Designing a minibinder against a Sulfolobaceae PIN domain nuclease

Let us begin with an arginine. It stands on a helix of our target, a PIN domain nuclease from Sulfolobaceae, where its long, positively charged side chain borders a patch of leucines, valine, methionine and alanine. Every structure and outcome we discuss is computed, so a statement about binding describes the quality of a predicted interface, with no experiment behind it.

Here is the target, which may be one domain of the full protein: MSHSSGFLFDASALYSLMDYVDRVDFKKSYVLTLTFYEVGNAIWKSHYLHKKIKDPVALANLFRRLMRKFNVVDNPPLDGVMKVAVERGLTYYDASYAYVAGSFGLTLISRDRDLIEKAGATSLEDFVKTHLT

And here is the starting minibinder, 91 residues long: GLEKVKEVTKRAVAMMKSEGESFAELANKIKKIIDGVPPENLSDLIEFKIYILTQIFEFQEKKEAGESDEKLNEVLEEMQKIVEELQKAIN

Predicted starting complex, target first:
Amino acid sequence: MSHSSGFLFDASALYSLMDYVDRVDFKKSYVLTLTFYEVGNAIWKSHYLHKKIKDPVALANLFRRLMRKFNVVDNPPLDGVMKVAVERGLTYYDASYAYVAGSFGLTLISRDRDLIEKAGATSLEDFVKTHLT
Amino acid sequence: GLEKVKEVTKRAVAMMKSEGESFAELANKIKKIIDGVPPENLSDLIEFKIYILTQIFEFQEKKEAGESDEKLNEVLEEMQKIVEELQKAIN
Repeated sequence: MSHSSGFLFDASALYSLMDYVDRVDFKKSYVLTLTFYEVGNAIWKSHYLHKKIKDPVALANLFRRLMRKFNVVDNPPLDGVMKVAVERGLTYYDASYAYVAGSFGLTLISRDRDLIEKAGATSLEDFVKTHLT
Repeated sequence: GLEKVKEVTKRAVAMMKSEGESFAELANKIKKIIDGVPPENLSDLIEFKIYILTQIFEFQEKKEAGESDEKLNEVLEEMQKIVEELQKAIN
């Protein structure tokens, strides 16, 4: 855990992590190329569907600045991810995180219940308590 | 709540203005935005948080480029306190 290569964050975790930017060790922090699309879609939904934000372009700019600090893992192999999806009962998107976390020896950080329960992810809340406070 | 956010923001604005004219425009902009947030308006609080975080990132980029000084560090600290109170008020 503390001796791992670092931490892999999904889109759900990044929304909250932004509040702790001054405390994050970005050299040990990873996201996927997939994560960019998930964040973009979440911002779009926040504006158009949930009507929680007024300026989605400003929020997108903020996430761009944050995510630029992370290590980005390129697309993992399709068949390897699918095998994880089948074996663990995960969606393909969730399995991509599980696959990369396993392959790189990273601790997956998420707020997604499926990732926590089925992929061994640490909740963002626990990560904050353990590593950022 | 919103009252604590306003209190912390007021302190930050005062500190920024006391540092001379370097941060006065930022301080005035921050004050204008928070003064315009109505009670119990979550969306306007989120927009204020986005604005403050954007300023924090811009200042951090200046620091990484070697433009850091003690005044910039003090402003960063105050803005982070605003974010902490915003997190509590939004959550």

The binder's third helix lays Ile50, Leu53 and Phe57 across the nonpolar patch, while its Glu58 and Glu61 form salt bridges with that arginine, target Arg65. Near the start of this helix, binder Ser43, Asp44 and Glu47 meet the target loop carrying Lys52 and Lys54. The fourth helix faces the target stretch from Asp19 to Arg23. Each round edits the best design so far, our working design, and is judged against it.

1. Where E47W is made, the binder's predicted affinity falls steeply. Glu47, on the third helix, lies against target Lys54 and hydrogen-bonds to its backbone. With tryptophan, the binder can no longer be placed reliably, so we have no new contacts to read. Plausibly the big ring fits poorly beside this loop and cannot reproduce the hydrogen bond. We keep glutamate.

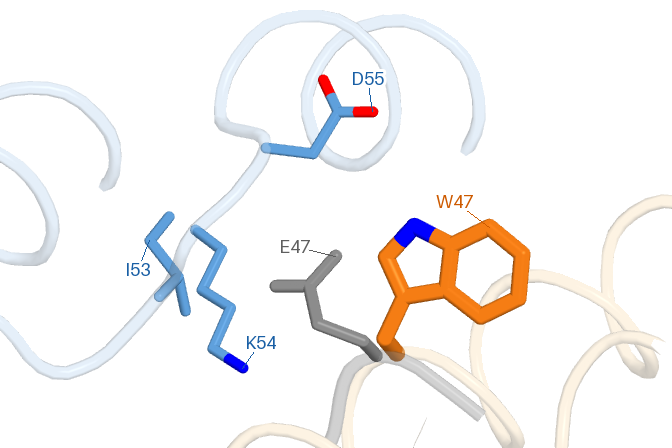
E47W beside target Ile53, Lys54 and Asp55, with the old side chain in gray, the new one in orange and the target's residues in blue. Dashes in these pictures mark polar contacts in a single prediction; some don't hold up in repeat predictions, and the text doesn't count them.

2. With I50A, the binder is predicted to hold the target far less firmly. Ile50, a turn further along the helix, rests on target Ala58 and Leu59, whereas the alanine variant finds no dependable position on the target. A lone methyl group probably falls short of that nonpolar surface and leaves a gap. Isoleucine stays.

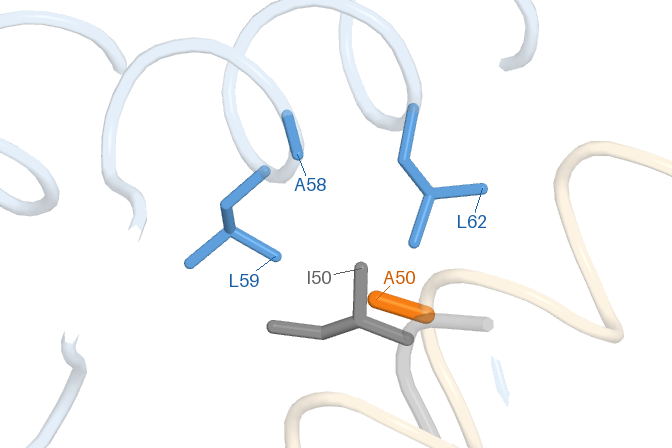
I50A with target Ala58, Leu59 and Leu62.

3. The modelled complex between the target and the I46L variant is about as tight as that of the working design. Ile46, early in the third helix, only grazes target Lys52 and Ile53, and leucine grazes just Lys52. Exchanging similar side chains at the rim seems to matter little, and the edit is not carried forward.

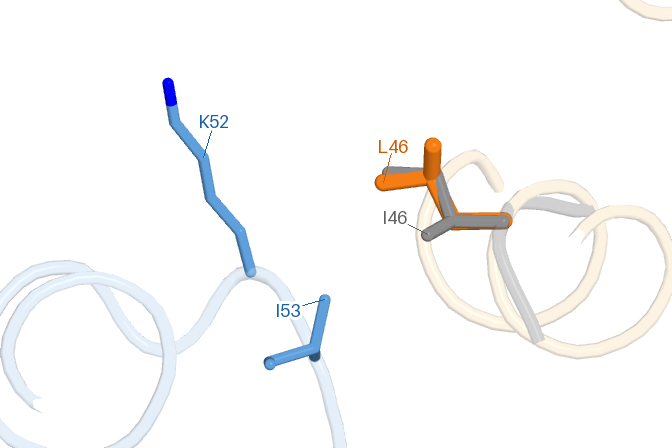
I46L near target Lys52 and Ile53.

4. The computed binding verdict for E47Y is much worse. In place of glutamate's hydrogen bond to the backbone of target Lys54, we get an arrangement too uncertain to interpret. Tyrosine and tryptophan have now fared alike here, which suggests that a bulky aromatic ring is unwelcome beside this loop, even one carrying a polar group. We discard the edit.

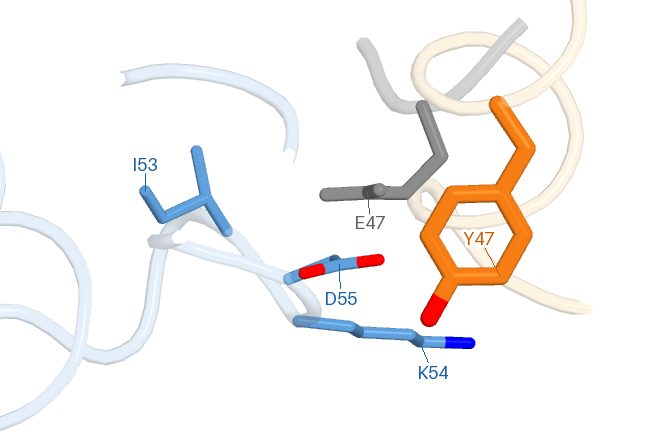
E47Y, with the variant laid onto the earlier design's pose, beside target Ile53, Lys54 and Asp55.

5. Against the target, the F57E variant is predicted to perform worse than the working design. Phe57, on the third helix, spreads over target Val21, Leu62, Arg65, Leu66 and Lys69. Glutamate still touches Arg65 and Leu66 and forms a salt bridge with Lys69, but it gives up Val21 and Leu62. Binder Ser43 also loses its hydrogen bond to the backbone of target Lys52. The new ion pair apparently cannot repay the cost of putting a charge on a greasy surface, so we leave this edit behind.

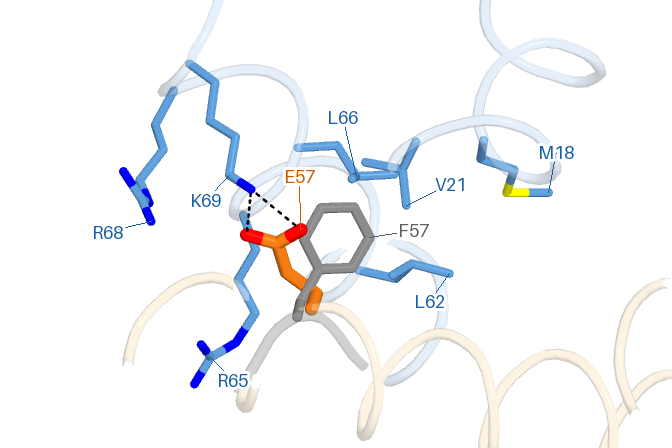
F57E among target Met18, Val21, Leu62, Arg65, Leu66, Arg68 and Lys69.

6. If the binder is given F57I, it is expected to bind the target better. Isoleucine keeps the ring's contacts with target Val21, Arg65 and Leu66 and lets go of Leu62 and Lys69. Its neighbours move in: binder Glu58 now leans on target Arg65, and binder Gln60 touches target Lys69 and hydrogen-bonds to the backbone of target Val21. The hydrogen bond from binder Ser43 disappears again. Perhaps a smaller side chain that is still nonpolar lets the helix settle more comfortably. F57I enters the working design.

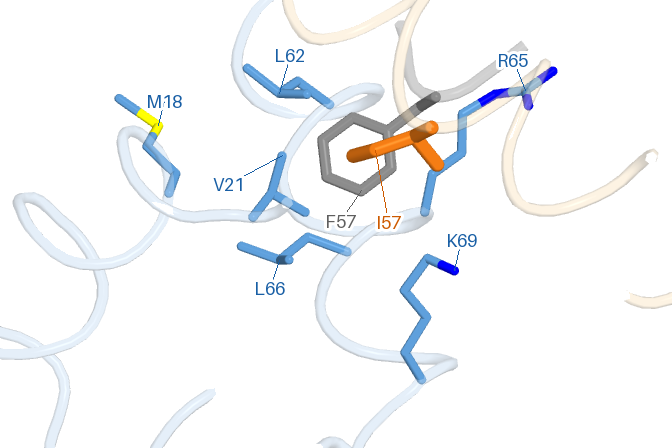
F57I among target Met18, Val21, Leu62, Arg65, Leu66 and Lys69.

7. Where Q60L is made, predicted affinity drops. Gln60, on the third helix, hydrogen-bonds to target Lys69 and the backbone of target Val21. Leucine has no polar group to offer, and merely brushes target Val21 and Asp22. Elsewhere, binder Val8 and Arg11 gain contacts around target Asp19 and Asp22, while binder Gln80 and Glu84 lose theirs. Either the missing amide or this wider rearrangement could be responsible. Glutamine stays.

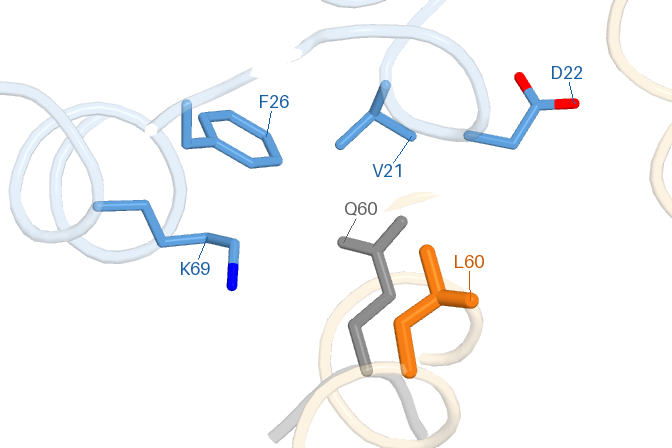
Q60L with target Val21, Asp22, Phe26 and Lys69.

8. With E47Q, the modelled binder holds the target about as firmly as before. In the working design, Glu47 hydrogen-bonds to the backbones of target Lys54 and Asp55, but sits near the negative charge of that aspartate. Glutamine keeps the bond to Lys54 and lies against both residues, losing the bond to Asp55 along with the repulsion. Taken with the aromatic edits, this suggests that a slim, hydrogen-bonding side chain matters more than charge. The working design retains Glu47.

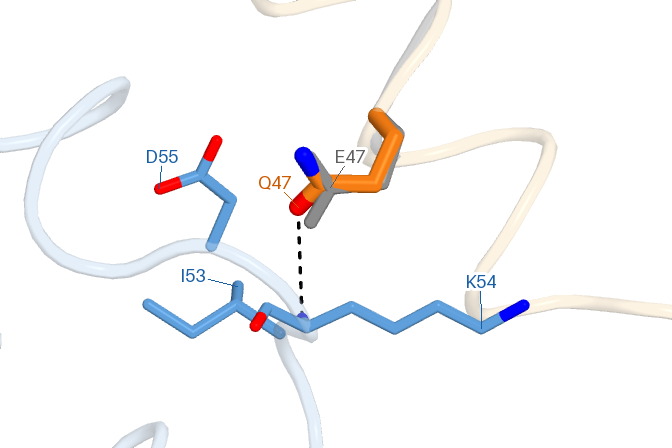
E47Q beside target Ile53, Lys54 and Asp55.

9. The complex with the N41S variant is predicted to be about as tight as that of the working design. Position 41 lies in a binder loop, and neither asparagine nor serine makes lasting contact with the target. Both are small, polar and at home in loops, which may be why little changes. We keep asparagine.

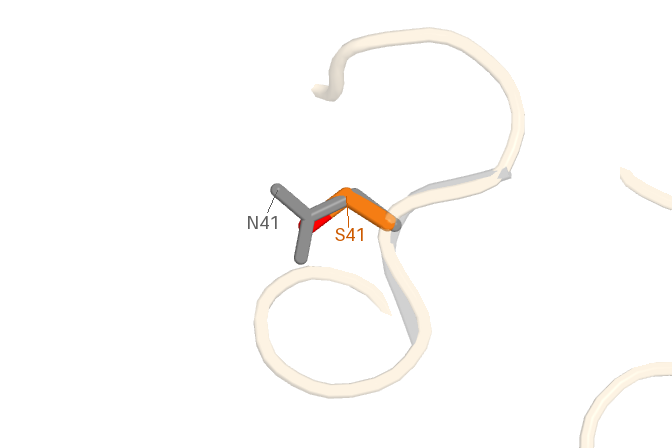
N41S in the binder, with no target residue close enough to draw.

10. For L53Y, the verdict is a large loss in predicted binding. Binder Leu53, in the middle of the third helix, nestles against target Met18 and Leu62. With tyrosine, no trustworthy arrangement of the complex emerges. We can infer that a longer, rigid side chain tipped with a hydroxyl suits this nonpolar spot poorly, though we cannot separate size from polarity. Leucine stays.

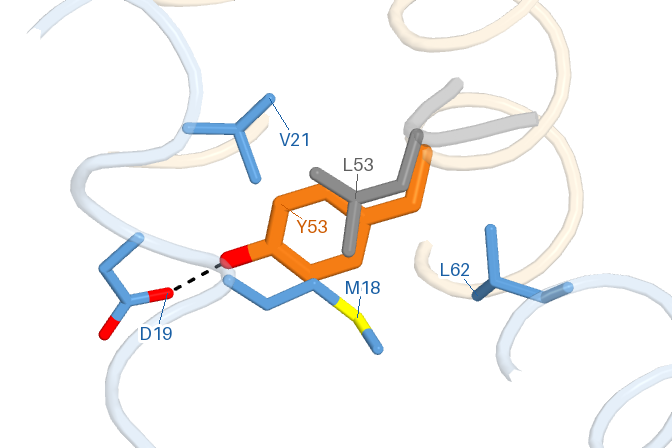
L53Y with target Met18, Asp19, Val21 and Leu62.

11. Against the target, the I46E variant performs worse than the working design in the prediction. Isoleucine skims target Lys52 and Ile53, while glutamate skims only Lys52, without the salt bridge we might expect. Binder Gln60 also stops resting on target Lys69. Since leucine is tolerated, position 46 may prefer a nonpolar side chain, but such faint contacts explain little. We drop the edit.

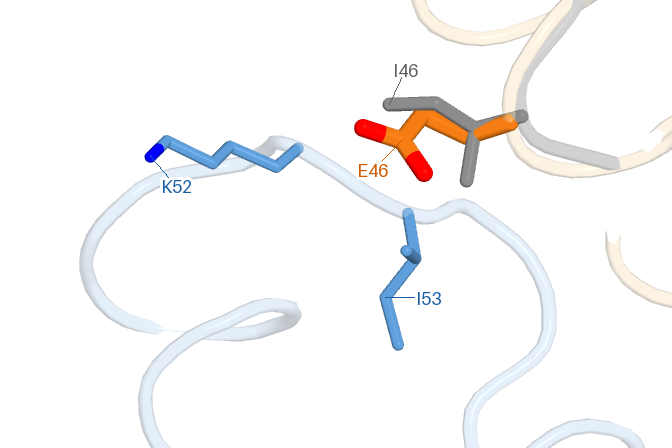
I46E near target Lys52 and Ile53.

12. If the binder is given I57L, it is expected to bind the target much as before. Leucine keeps isoleucine's contacts with target Val21, Arg65 and Leu66 and adds Leu62 and Lys69, while binder Gln60 loses its hydrogen bond to target Val21 and its packing against Lys69. These changes may cancel. Notice that leucine touches the same residues as the less favored phenylalanine, so a compact aliphatic shape seems to count for more than reach. Ile57 remains.

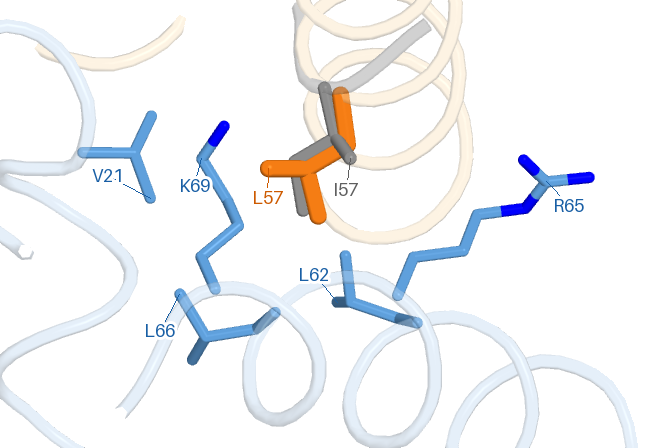
I57L among target Val21, Leu62, Arg65, Leu66 and Lys69.

13. Where E58K is made, the binder's predicted affinity climbs. Glu58, on the third helix, lies along target Arg65 and forms a salt bridge with it. Lysine lies there too, but brings positive charge close to positive charge, and binder Gln60 loses its packing against target Lys69. The contacts do not explain the gain, and we should not turn it into a rule about like charges. E58K joins F57I in the working design.

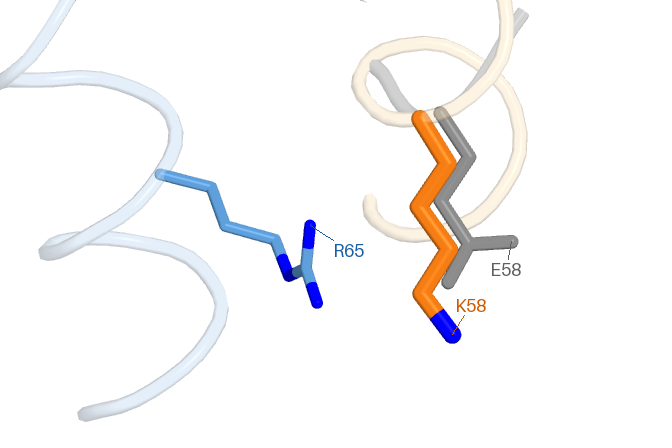
E58K next to target Arg65.

14. With Q80M, the binder is predicted to hold the target more firmly. Gln80, on the fourth helix, hydrogen-bonds to the backbone of target Asp19 and rests against target Asp22. Methionine keeps only the Asp22 contact, and the salt bridge from binder Glu84 to target Arg23 goes as well. One possibility is that a flexible nonpolar side chain sheds water more cheaply than an amide, although no new contact accounts for the result. We carry Q80M forward.

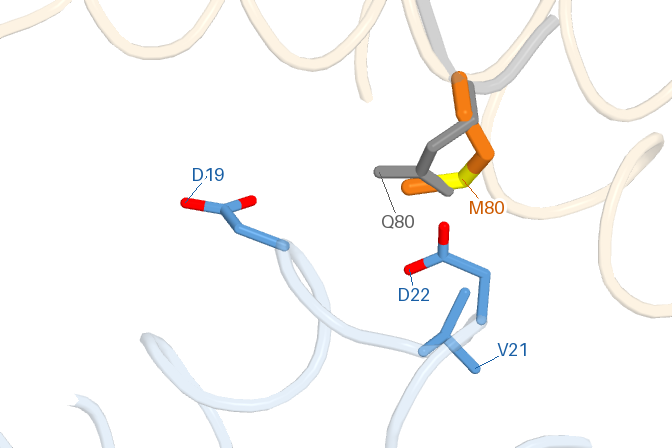
Q80M with target Asp19, Val21 and Asp22.

15. The modelled complex with the Q87K variant is less tight than that of the working design. Gln87, late in the fourth helix, touches target Asp19. Lysine could in principle pair with that acid, yet it makes no persistent contact at all. Binder Met80 and Val83 also come away from target Asp22 and Asp19, and binder Arg11 engages those residues instead. The fourth helix seems to lose its seating, with too little gained in return. We keep Gln87.

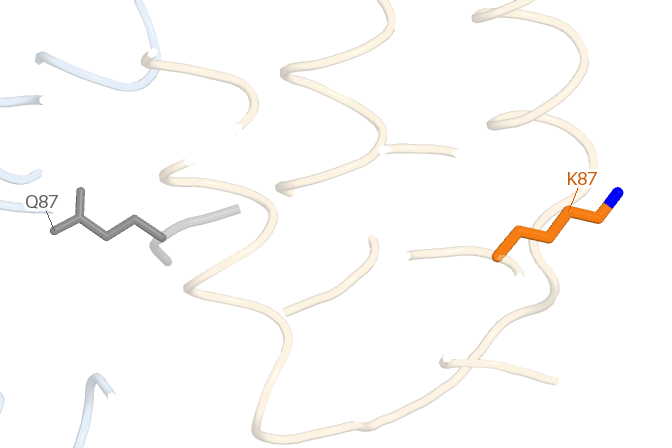
Q87K, with the old binder laid onto the new pose and no target residue close enough to draw.

16. The computed binding verdict for E40N is essentially steady. This is another binder loop position, where neither glutamate nor asparagine stays in touch with the target. Removing a charge outside the interface appears to have little effect, and the working design is unchanged.

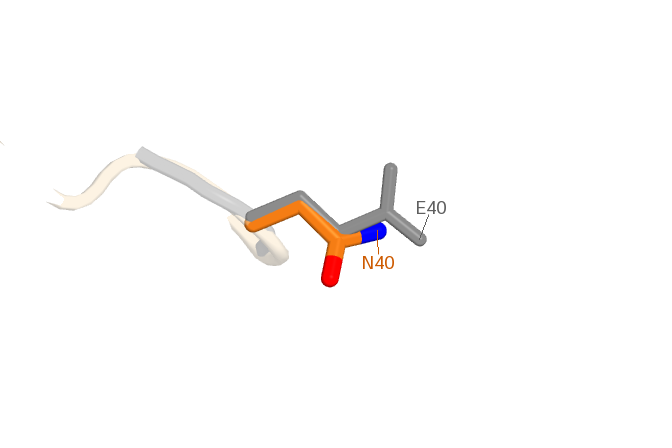
E40N in the binder, with no target residue near enough to appear.

17. Against the target, the F59L variant is predicted to perform roughly on par with the working design. Binder position 59 belongs to the third helix, but neither phenylalanine nor leucine engages the target consistently, presumably because the side chain points elsewhere. The salt bridge between binder Glu84 and target Arg23 returns without a clear benefit. We keep phenylalanine.

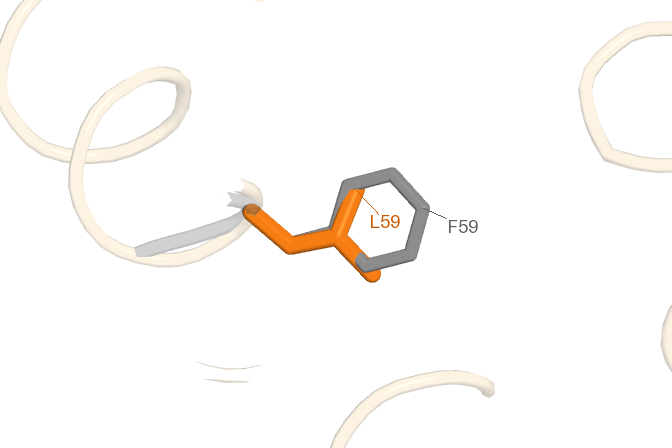
F59L in the binder, with no target residue within drawing range.

The best design overall is therefore F57I+E58K+Q80M. It is predicted to bind far better than the starting design, and its interface is modelled with confidence.

Here is its sequence: GLEKVKEVTKRAVAMMKSEGESFAELANKIKKIIDGVPPENLSDLIEFKIYILTQIIKFQEKKEAGESDEKLNEVLEEMMKIVEELQKAIN

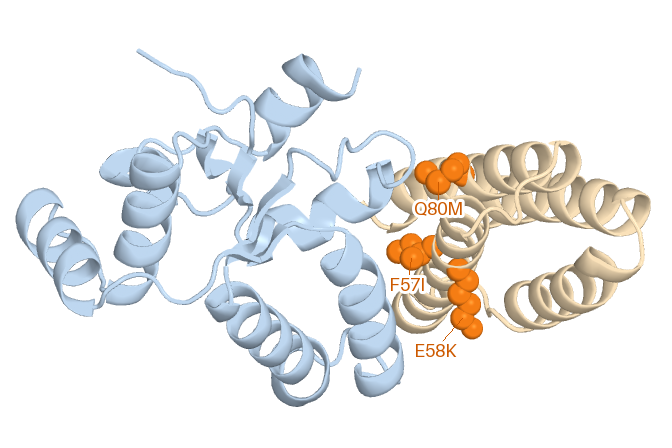
The whole final complex, with the target in pale blue, the binder in pale orange and the side chains that differ from the start as orange spheres.

So what does this target want from a binder? The predictions favor a helix with an aliphatic stripe: binder Ile50 on target Ala58, Leu59 and Leu62, binder Leu53 on target Met18 and Leu62, and isoleucine or leucine at binder position 57 on target Val21, Arg65 and Leu66. On either side they favor slim polar groups that reach the target's backbone, namely glutamate or glutamine at binder position 47 for target Lys54, and glutamine at 60 for target Val21. They also prefer lysine to glutamate at binder position 58, for reasons that remain unclear.

On the fourth helix, the favored arrangement puts Met80 against target Asp22, with binder Val83 and Gln87 against target Asp19. Salt bridges surround the final interface, from binder Asp44, Lys49, Glu61 and Glu64 to target Lys54, Asp19, Arg65 and Lys69 respectively, though no round tests them directly.

In the binder, the predictions argue against aromatic rings at 47, alanine at 50, tyrosine at 53, glutamate at 46 or 57, leucine at 60 and lysine at 87. Above all, they favor well-sized nonpolar side chains flanked by hydrogen bonds to the target's backbone, and they give no reward for simply adding a charge near its opposite.